# Nanobody design against a QueD-like queuosine biosynthesis protein

This site on the QueD-like queuosine biosynthesis protein asks a binder to handle two kinds of chemistry at once. A helix presents hydroxyl groups and neighbouring glutamates, which are costly to strip of water without polar partners, while a nearby strand and loops offer small hydrophobic patches. Every structure and outcome here is computed, and none is measured.

Target sequence: MITVTVKHHFSAGHRIPGLPGPGGKCTNLHGHTFGVEWTFRTDSVLVEGIEFAAVKKVLRDWVNTNLDHGYILGVDDTVVISFLEELGSKHYLLSTPPTTEAIASEIATATMVLLPNDDLVSVLVTEGPHNEARWSK

Starting nanobody: QVQLQESGGGLVQPGGSLRLSCAASGSISSYAILGWYRQPPGKQREWVATILRSGNIYYADSVKGRFAISRDNAKNTVYLQMNDLKPEDTAVYYCNANRVRDDSWGQGTQVTVSS

Here is the predicted structure of the unmutated complex.
Amino acid sequence: MITVTVKHHFSAGHRIPGLPGPGGKCTNLHGHTFGVEWTFRTDSVLVEGIEFAAVKKVLRDWVNTNLDHGYILGVDDTVVISFLEELGSKHYLLSTPPTTEAIASEIATATMVLLPNDDLVSVLVTEGPHNEARWSK
Amino acid sequence: QVQLQESGGGLVQPGGSLRLSCAASGSISSYAILGWYRQPPGKQREWVATILRSGNIYYADSVKGRFAISRDNAKNTVYLQMNDLKPEDTAVYYCNANRVRDDSWGQGTQVTVSS
């Protein structure tokens, strides 16, 4: 099995309201540089190979448009959403609290919509040097 | 605070369509968040769709591609077009309008999808 990898990063803020214990500091609005790594299965790098430049552009443009330099929030975080709407500040909503896992899952879902003919195997999201989550098909 | 009243609910066969309306007693144009939630029988209320004042629209995964939220600021009305309805869409549907210091909810309208 041959896989190809696309990498990108973006800066975004988020928060996870009501998180207890050591994770409680994540209830504050805060920011990270997030790393993203998409892995696709291909039968051959040289045959029916992804038009790699085109795939990179599609994925990186989506991240830059929707996530980069914005806030990622759960739909239930209406206080923060209303505040950001009033300011005109960029934000993106998830159906769940925006954990690293939820962000990886959302990026995977968006990727499958954007690239329905490419075989996405995993999406890795890193949050600073010590935290990561991987969505796998 | 605005008063919200849902209408358009009812009984429909699987695969059918309904359009819900949410009439507001005042202007909806200043509300940051307009949305639809639903409460299935015996379950917690769950988010369905959101349209922001900025124009951005979001859907729950379970309804993407089947439901469409929209608004008409001139009529102070929010809509939810529901297509390809399934039994699991059976719920009381609530309209919500939110802005800083103002979180308004309707009384709900029943949608039942049953053969």

Numbering is sequential along each chain and follows no antibody scheme. At the start, binder Ala32, Ile33, Asn98 and Val100 lie along the target helix. Binder Leu52, Arg53 and Ser54 gather at target Glu85 and Glu86, while binder Trp47 and Tyr58 cover target Val75, Leu93 and Ser95. All swaps are in the binder, and each mutant is built on and compared with the incumbent, the best design so far.

Mutant 1. With Ser54→Tyr and Asn56→Asp, predicted affinity declines sharply. Ser54 hydrogen-bonds to target Glu85, whereas Asn56 has no lasting partner. The mutant cannot be placed reliably on the target, so the cause is uncertain: tyrosine may crowd the glutamate, or the new acid may repel it. The starting design stays.

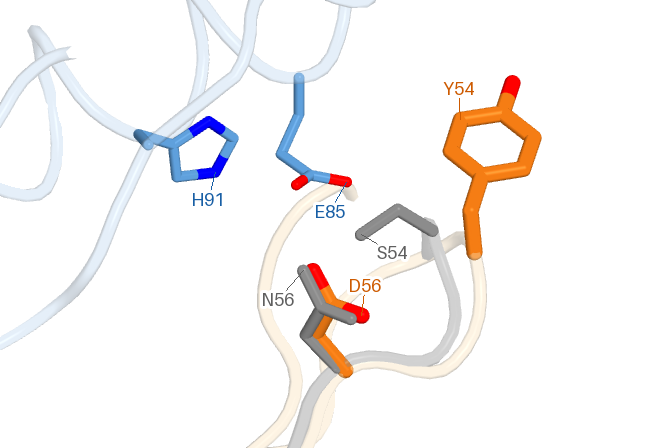
Ser54→Tyr and Asn56→Asp are overlaid on the earlier pose near target Glu85 and His91, with old side chains gray, new ones orange and target residues blue. Dashes in these pictures mark polar contacts in a single prediction; the discussion ignores those that don't recur across predictions.

Mutant 2. I'd call Leu52→Ser, Arg53→Ala and Tyr58→Lys a heavy loser for predicted binding. In the incumbent, Leu52 rests against target Glu85, Arg53 forms a salt bridge with Glu86, and Tyr58 covers Leu93. No dependable binding mode emerges, plausibly because packing surface and a charge pair go together. None of the swaps is kept.

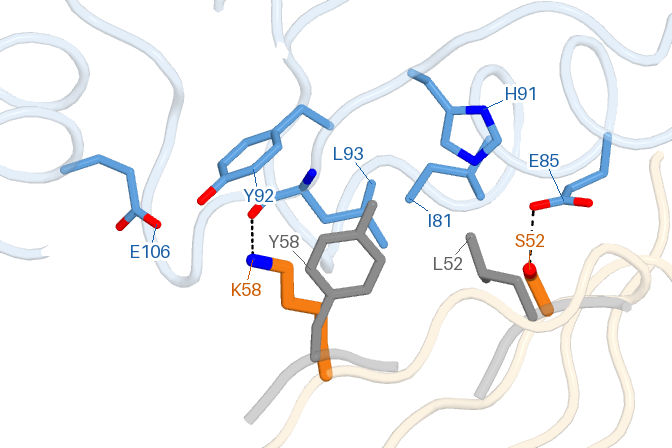
Tyr58→Lys and Leu52→Ser are shown with target residues including Ile81, Glu85 and Leu93.

Mutant 3. The Ile33→Val mutant's modelled engagement with the target likely fades. Ile33 sits against Thr78 and Ile81 of the target helix. Valine is one carbon shorter and may fill that space less well in this design, although its placement is too uncertain to tell. The incumbent keeps isoleucine.

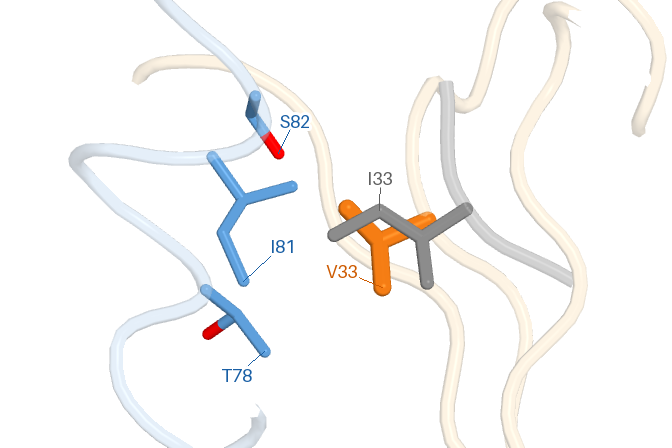
Ile33→Val is shown beside target Thr78, Ile81 and Ser82.

Mutant 4. Put simply, Tyr58→His, Asn98→Pro and Arg99→Gln are predicted to make this binder stick far less tightly. Tyr58 contacts target Leu93, Asn98 meets Thr78 and hydrogen-bonds to Ser82, and Arg99 only grazes Ser82. Proline lacks asparagine's hydrogen-bond donors and could distort CDR3, but the complex is too poorly defined to confirm this. All three swaps are dropped.

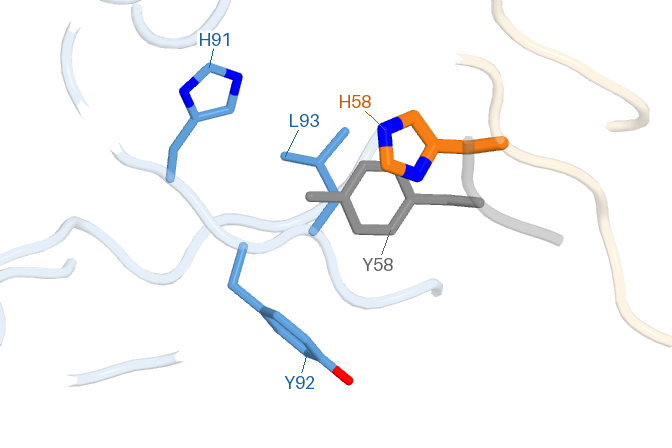
Tyr58→His is shown near target His91, Tyr92 and Leu93.

Mutant 5. For Ala32→Tyr, computed affinity improves. This CDR1 alanine touches target Ser82 and Glu85, and tyrosine keeps both contacts while reaching Glu86. Binder Arg53 loses its salt bridge to Glu86, which suggests that broader coverage of the helix is worth more than that charge pair. This mutant becomes the incumbent.

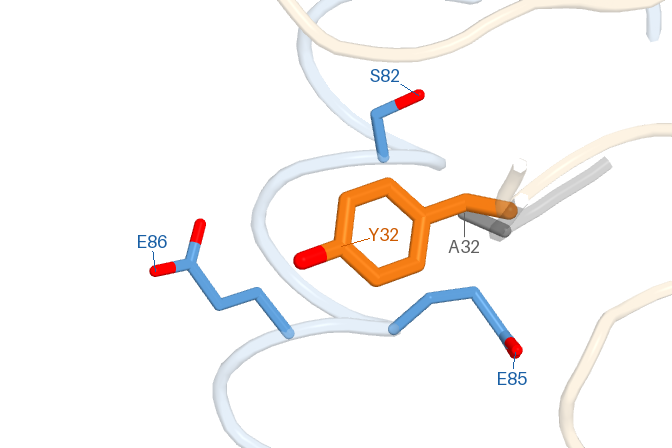
Ala32→Tyr is shown with target Ser82, Glu85 and Glu86.

Mutant 6. I'd call Asn56→Arg with Tyr58→Phe about neutral for predicted binding. Position 56 still has no steady partner, while Phe58 adds target Val75 to the existing Leu93 contact. Binder Thr50 and Val100 gain packing, but Leu52 leaves target Ile81 and Glu85, and Arg53 loses its backbone hydrogen bond with Glu85. Gains and losses seem to cancel, and the incumbent stands.

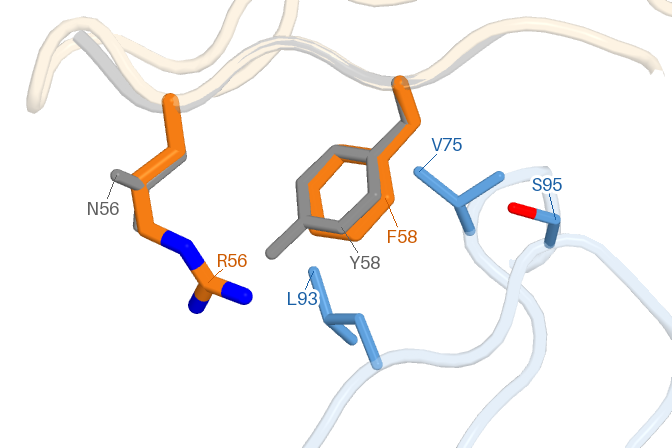
Tyr58→Phe and Asn56→Arg are shown near target Val75, Leu93 and Ser95, with the old binder overlaid on the new pose.

Mutant 7. With Ile33→Val, Asn56→Arg and Tyr58→Phe, modelled engagement likely intensifies. Val33 retains target Thr78 and Ile81, Phe58 spans Val75 and Leu93, and Arg56 remains unpaired. Binder Leu52 and Arg53 lose the same contacts as in mutant 6, but Tyr37 now meets target Asp76, and Asn98 adds a hydrogen bond to Thr78 and a backbone one to Ser82. Only Val33 separates this mutant from mutant 6, so the swap that hurts in mutant 3 helps here, perhaps by letting the helix settle closer. All three swaps carry forward.

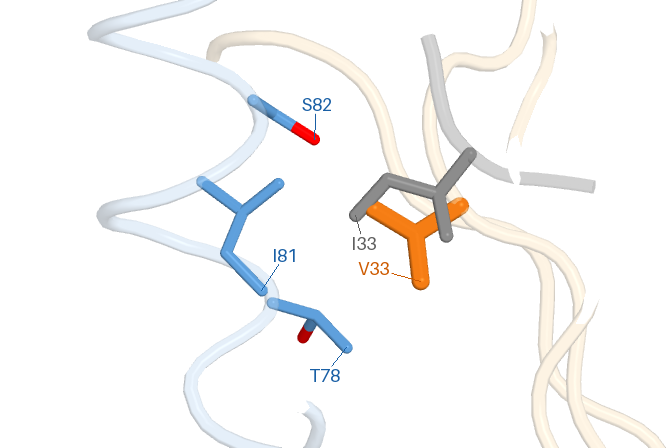
Ile33→Val is shown against target Thr78, Ile81 and Ser82.

Mutant 8. Put simply, Leu52→Ser is expected to loosen the binder's hold greatly. In this incumbent, Leu52 lies against Leu93 on the target strand. The serine version has no convincing fit, probably because a small polar side chain cannot replace that hydrophobic contact. Leucine stays.

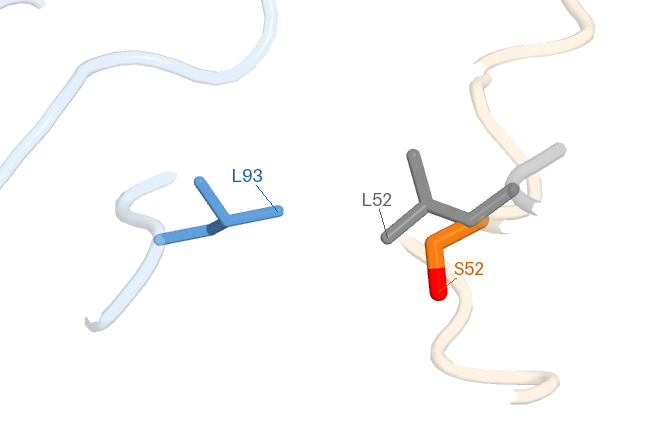
Leu52→Ser is shown next to target Leu93.

Mutant 9. For Leu52→Ile, Tyr59→Phe and Asn98→Ser, predicted affinity falls steeply. Leu52 contacts target Leu93, Tyr59 merely brushes Ser95, and Asn98 hydrogen-bonds to both Thr78 and Ser82. Serine may be too short to sustain those bonds, though three simultaneous swaps and an unreliable model leave the blame unassigned. The incumbent is unchanged.

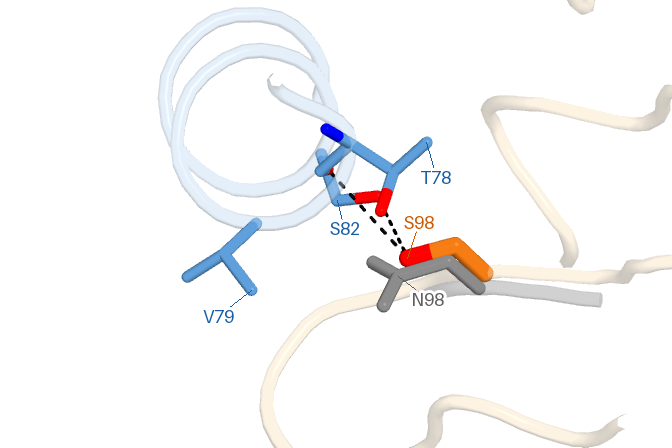
Asn98→Ser is shown with target Thr78, Val79 and Ser82.

Mutant 10. I'd call Leu52→Ile with Ser54→Asp a winner for predicted binding. Isoleucine preserves the contact with target Leu93. Ser54 has no steady partner by now, and aspartate puts a negative charge near target Glu85, normally a liability. However, binder Arg56 gains a salt bridge to Glu85 and a hydrogen bond to target His91, which may outweigh the repulsion. Either swap could be helping to position the arginine, and both enter the incumbent.

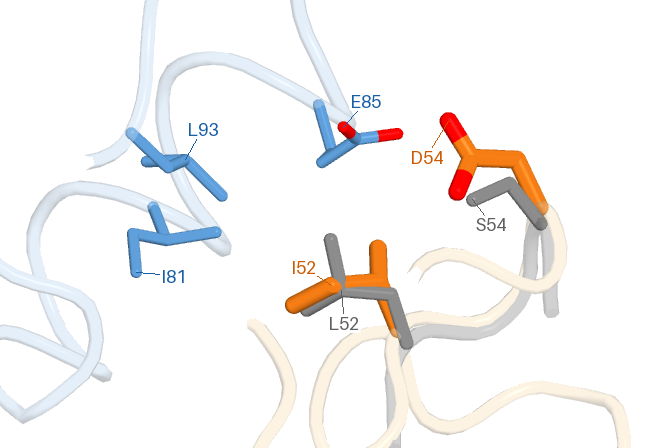
Leu52→Ile and Ser54→Asp are shown near target Ile81, Glu85 and Leu93.

Mutant 11. With Tyr32→Gln, Arg56→Gln and Arg99→Lys, computed engagement likely fades a great deal. Gln32 still touches target Ser82 and Glu85 but loses the packing and hydrogen bond that Tyr32 now makes with Glu86. Gln56 gives up target Glu85 and His91 and only skims Leu93. Position 99 stays marginal, and binder Asn98 loses its hydrogen bond to target Thr78. The thinner polar network probably explains the drop, and the swaps are discarded.

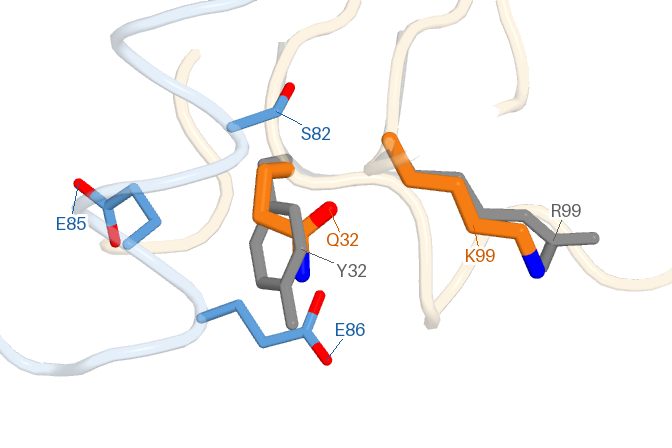
Tyr32→Gln and Arg99→Lys are shown with target Ser82, Glu85 and Glu86.

Mutant 12. Put simply, Tyr32→Phe and Arg99→Tyr are predicted to make the binder stick much less tightly. Phenylalanine lacks the hydroxyl that presumably bonds to target Glu86, while tyrosine replaces a charged residue that hardly reaches Ser82. Either could matter, and there is no trustworthy structure to separate them. Neither is kept.

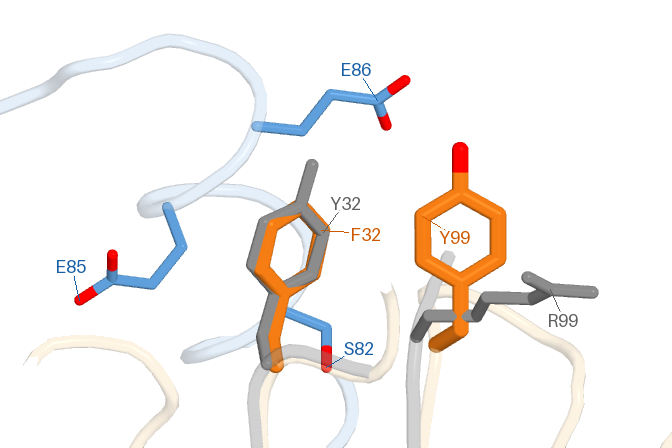
Tyr32→Phe and Arg99→Tyr are shown beside target Ser82, Glu85 and Glu86.

Mutant 13. For Arg56→Lys, Phe58→Asn and Asn98→Asp, expected affinity declines sharply. The new contacts are unresolved, but each swap has a plausible cost. Lysine may not span target Glu85 and His91 as arginine does, asparagine removes the ring over Val75 and Leu93, and aspartate loses the side-chain donor beside Thr78 and Ser82. The incumbent remains.

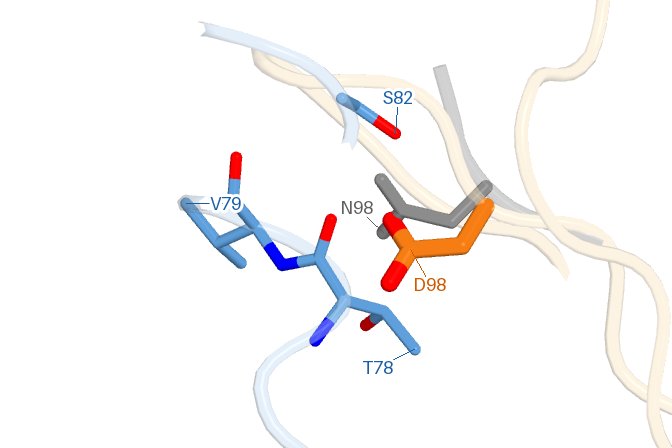
Asn98→Asp is overlaid on the earlier pose near target Thr78, Val79 and Ser82.

Mutant 14. I'd call Arg56→Tyr a loser by a wide margin for modelled binding. Arginine links target Glu85 and His91, whereas the tyrosine mutant finds no settled position. An uncharged ring cannot form the salt bridge and may leave the repulsion between binder Asp54 and target Glu85 uncompensated. Arg56 is retained.

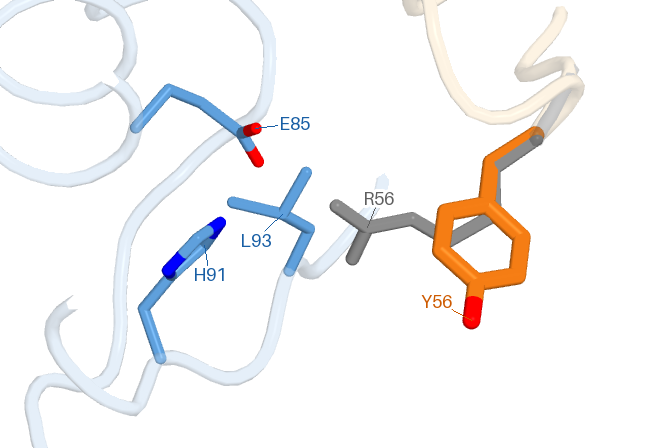
Arg56→Tyr is overlaid on the earlier pose with target Glu85, His91 and Leu93.

Mutant 15. With Phe58→Leu and Asp103→Glu, predicted engagement likely weakens. Leucine still meets target Val75 and Leu93, either acid at 103 only grazes Thr78, and binder Ile52 even gains contact with target Glu85. These contacts do not explain the decline, though leucine may cover the patch less fully than a ring. Both swaps are left behind.

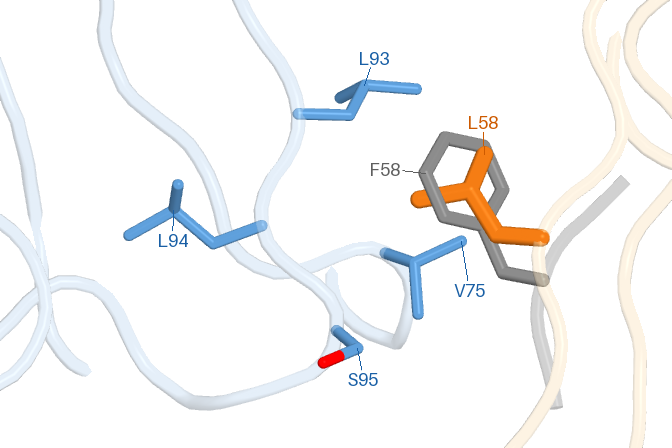
Phe58→Leu is shown with target Val75, Leu93, Leu94 and Ser95.

Mutant 16. Put simply, Tyr32→Leu, Arg56→Thr and Phe58→Met give a much looser predicted grip. No credible complex results. Leucine cannot reproduce tyrosine's hydrogen bond to target Glu86, threonine cannot form a salt bridge with Glu85, and flexible methionine may fit Val75 and Leu93 less well. Their separate costs are unknown, and the incumbent holds.

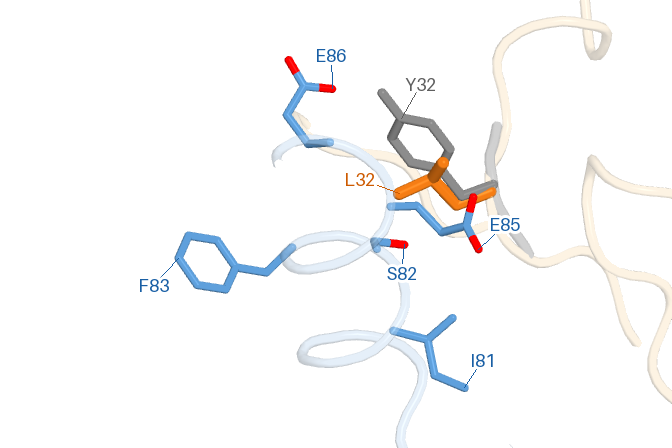
Tyr32→Leu is overlaid on the earlier pose near target residues including Ser82, Glu85 and Glu86.

Mutant 17. For Tyr32→Gly, Ile52→Val and Phe58→Trp, computed affinity drops far below the incumbent's. Glycine removes the ring lying across target Ser82, Glu85 and Glu86. The other swaps shrink one partner of target Leu93 and enlarge the other, possibly spoiling their joint fit, though the mutant's geometry is uncertain. None carries forward.

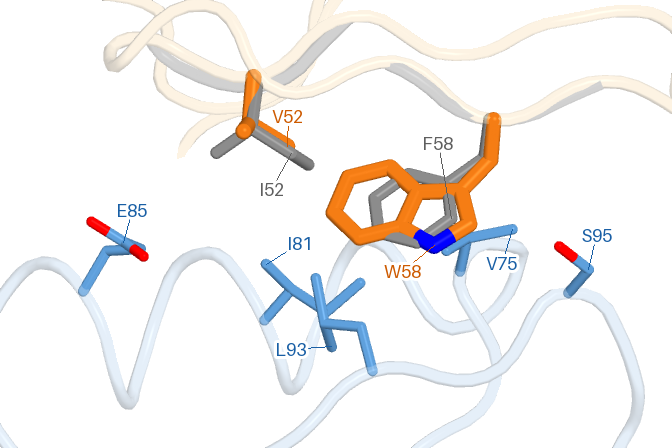
Phe58→Trp and Ile52→Val are overlaid on the earlier pose near target residues including Val75, Ile81 and Leu93.

Mutant 18. I'd call Val33→Leu, Arg56→Tyr and Phe58→Gly a heavy loser for expected binding. No clear pose emerges, and Arg56→Tyr is already very costly alone in mutant 14. Glycine may also uncover target Val75 and Leu93, and leucine may crowd Thr78 and Ile81. The incumbent stays.

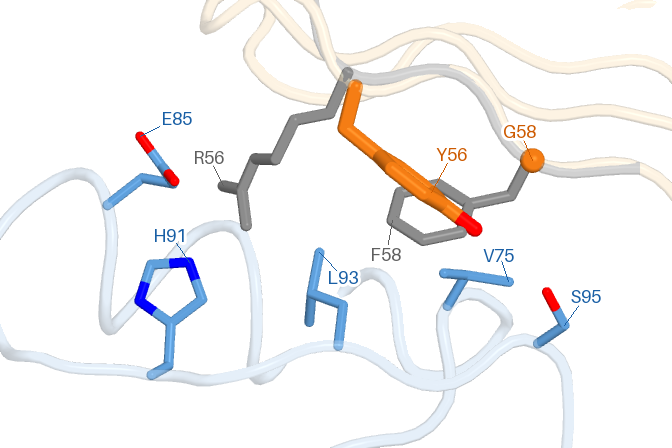
Arg56→Tyr and Phe58→Gly are overlaid on the earlier pose near target residues including Val75, Glu85, His91 and Leu93.

The best design overall is mutant 10, which carries Ala32→Tyr, Ile33→Val, Leu52→Ile, Ser54→Asp, Asn56→Arg and Tyr58→Phe. It is predicted to bind far better than the start, with moderate confidence in its modelled interface.

Final nanobody: QVQLQESGGGLVQPGGSLRLSCAASGSISSYYVLGWYRQPPGKQREWVATIIRDGRIFYADSVKGRFAISRDNAKNTVYLQMNDLKPEDTAVYYCNANRVRDDSWGQGTQVTVSS

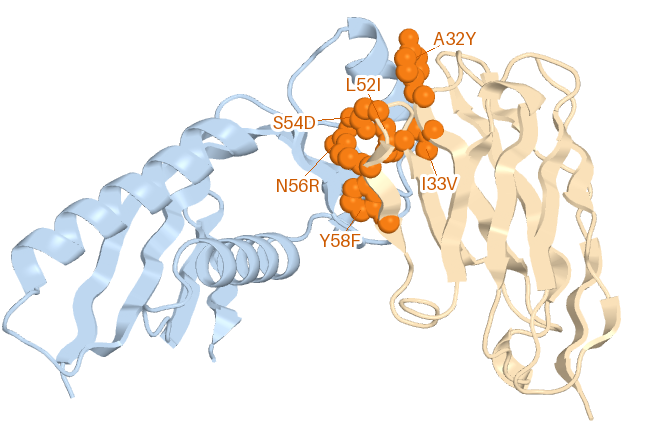
The whole final complex is shown with the target pale blue, the binder pale orange and the side chains that differ from the start as orange spheres.

Along the target helix, the predictions favor packing backed by hydrogen bonds. Binder Tyr32 covers target Ser82, Glu85 and Glu86 and bonds to Glu86, while the amide-bearing Asn98 bonds to Thr78 and Ser82, with Val100 alongside. Binder position 33 suits a compact hydrophobic residue against target Thr78 and Ile81, though valine shows a benefit only with Tyr32, Arg56 and Phe58 present.

Over the strand and loops, they favor a branched hydrophobic side chain at binder position 52 on target Leu93 and phenylalanine at 58 across Val75 and Leu93. Framework Tyr37 and Trp47 add contacts but are untested. Between the two surfaces, arginine is favored at binder position 56, where it reaches target Glu85 and His91 once Ile52 and Asp54 are in place.

The clearest things to avoid are serine at binder position 52 and tyrosine at 56. Every mutant that replaces Tyr32, Phe58 or Asn98 is also predicted to bind worse, although always in company with other swaps.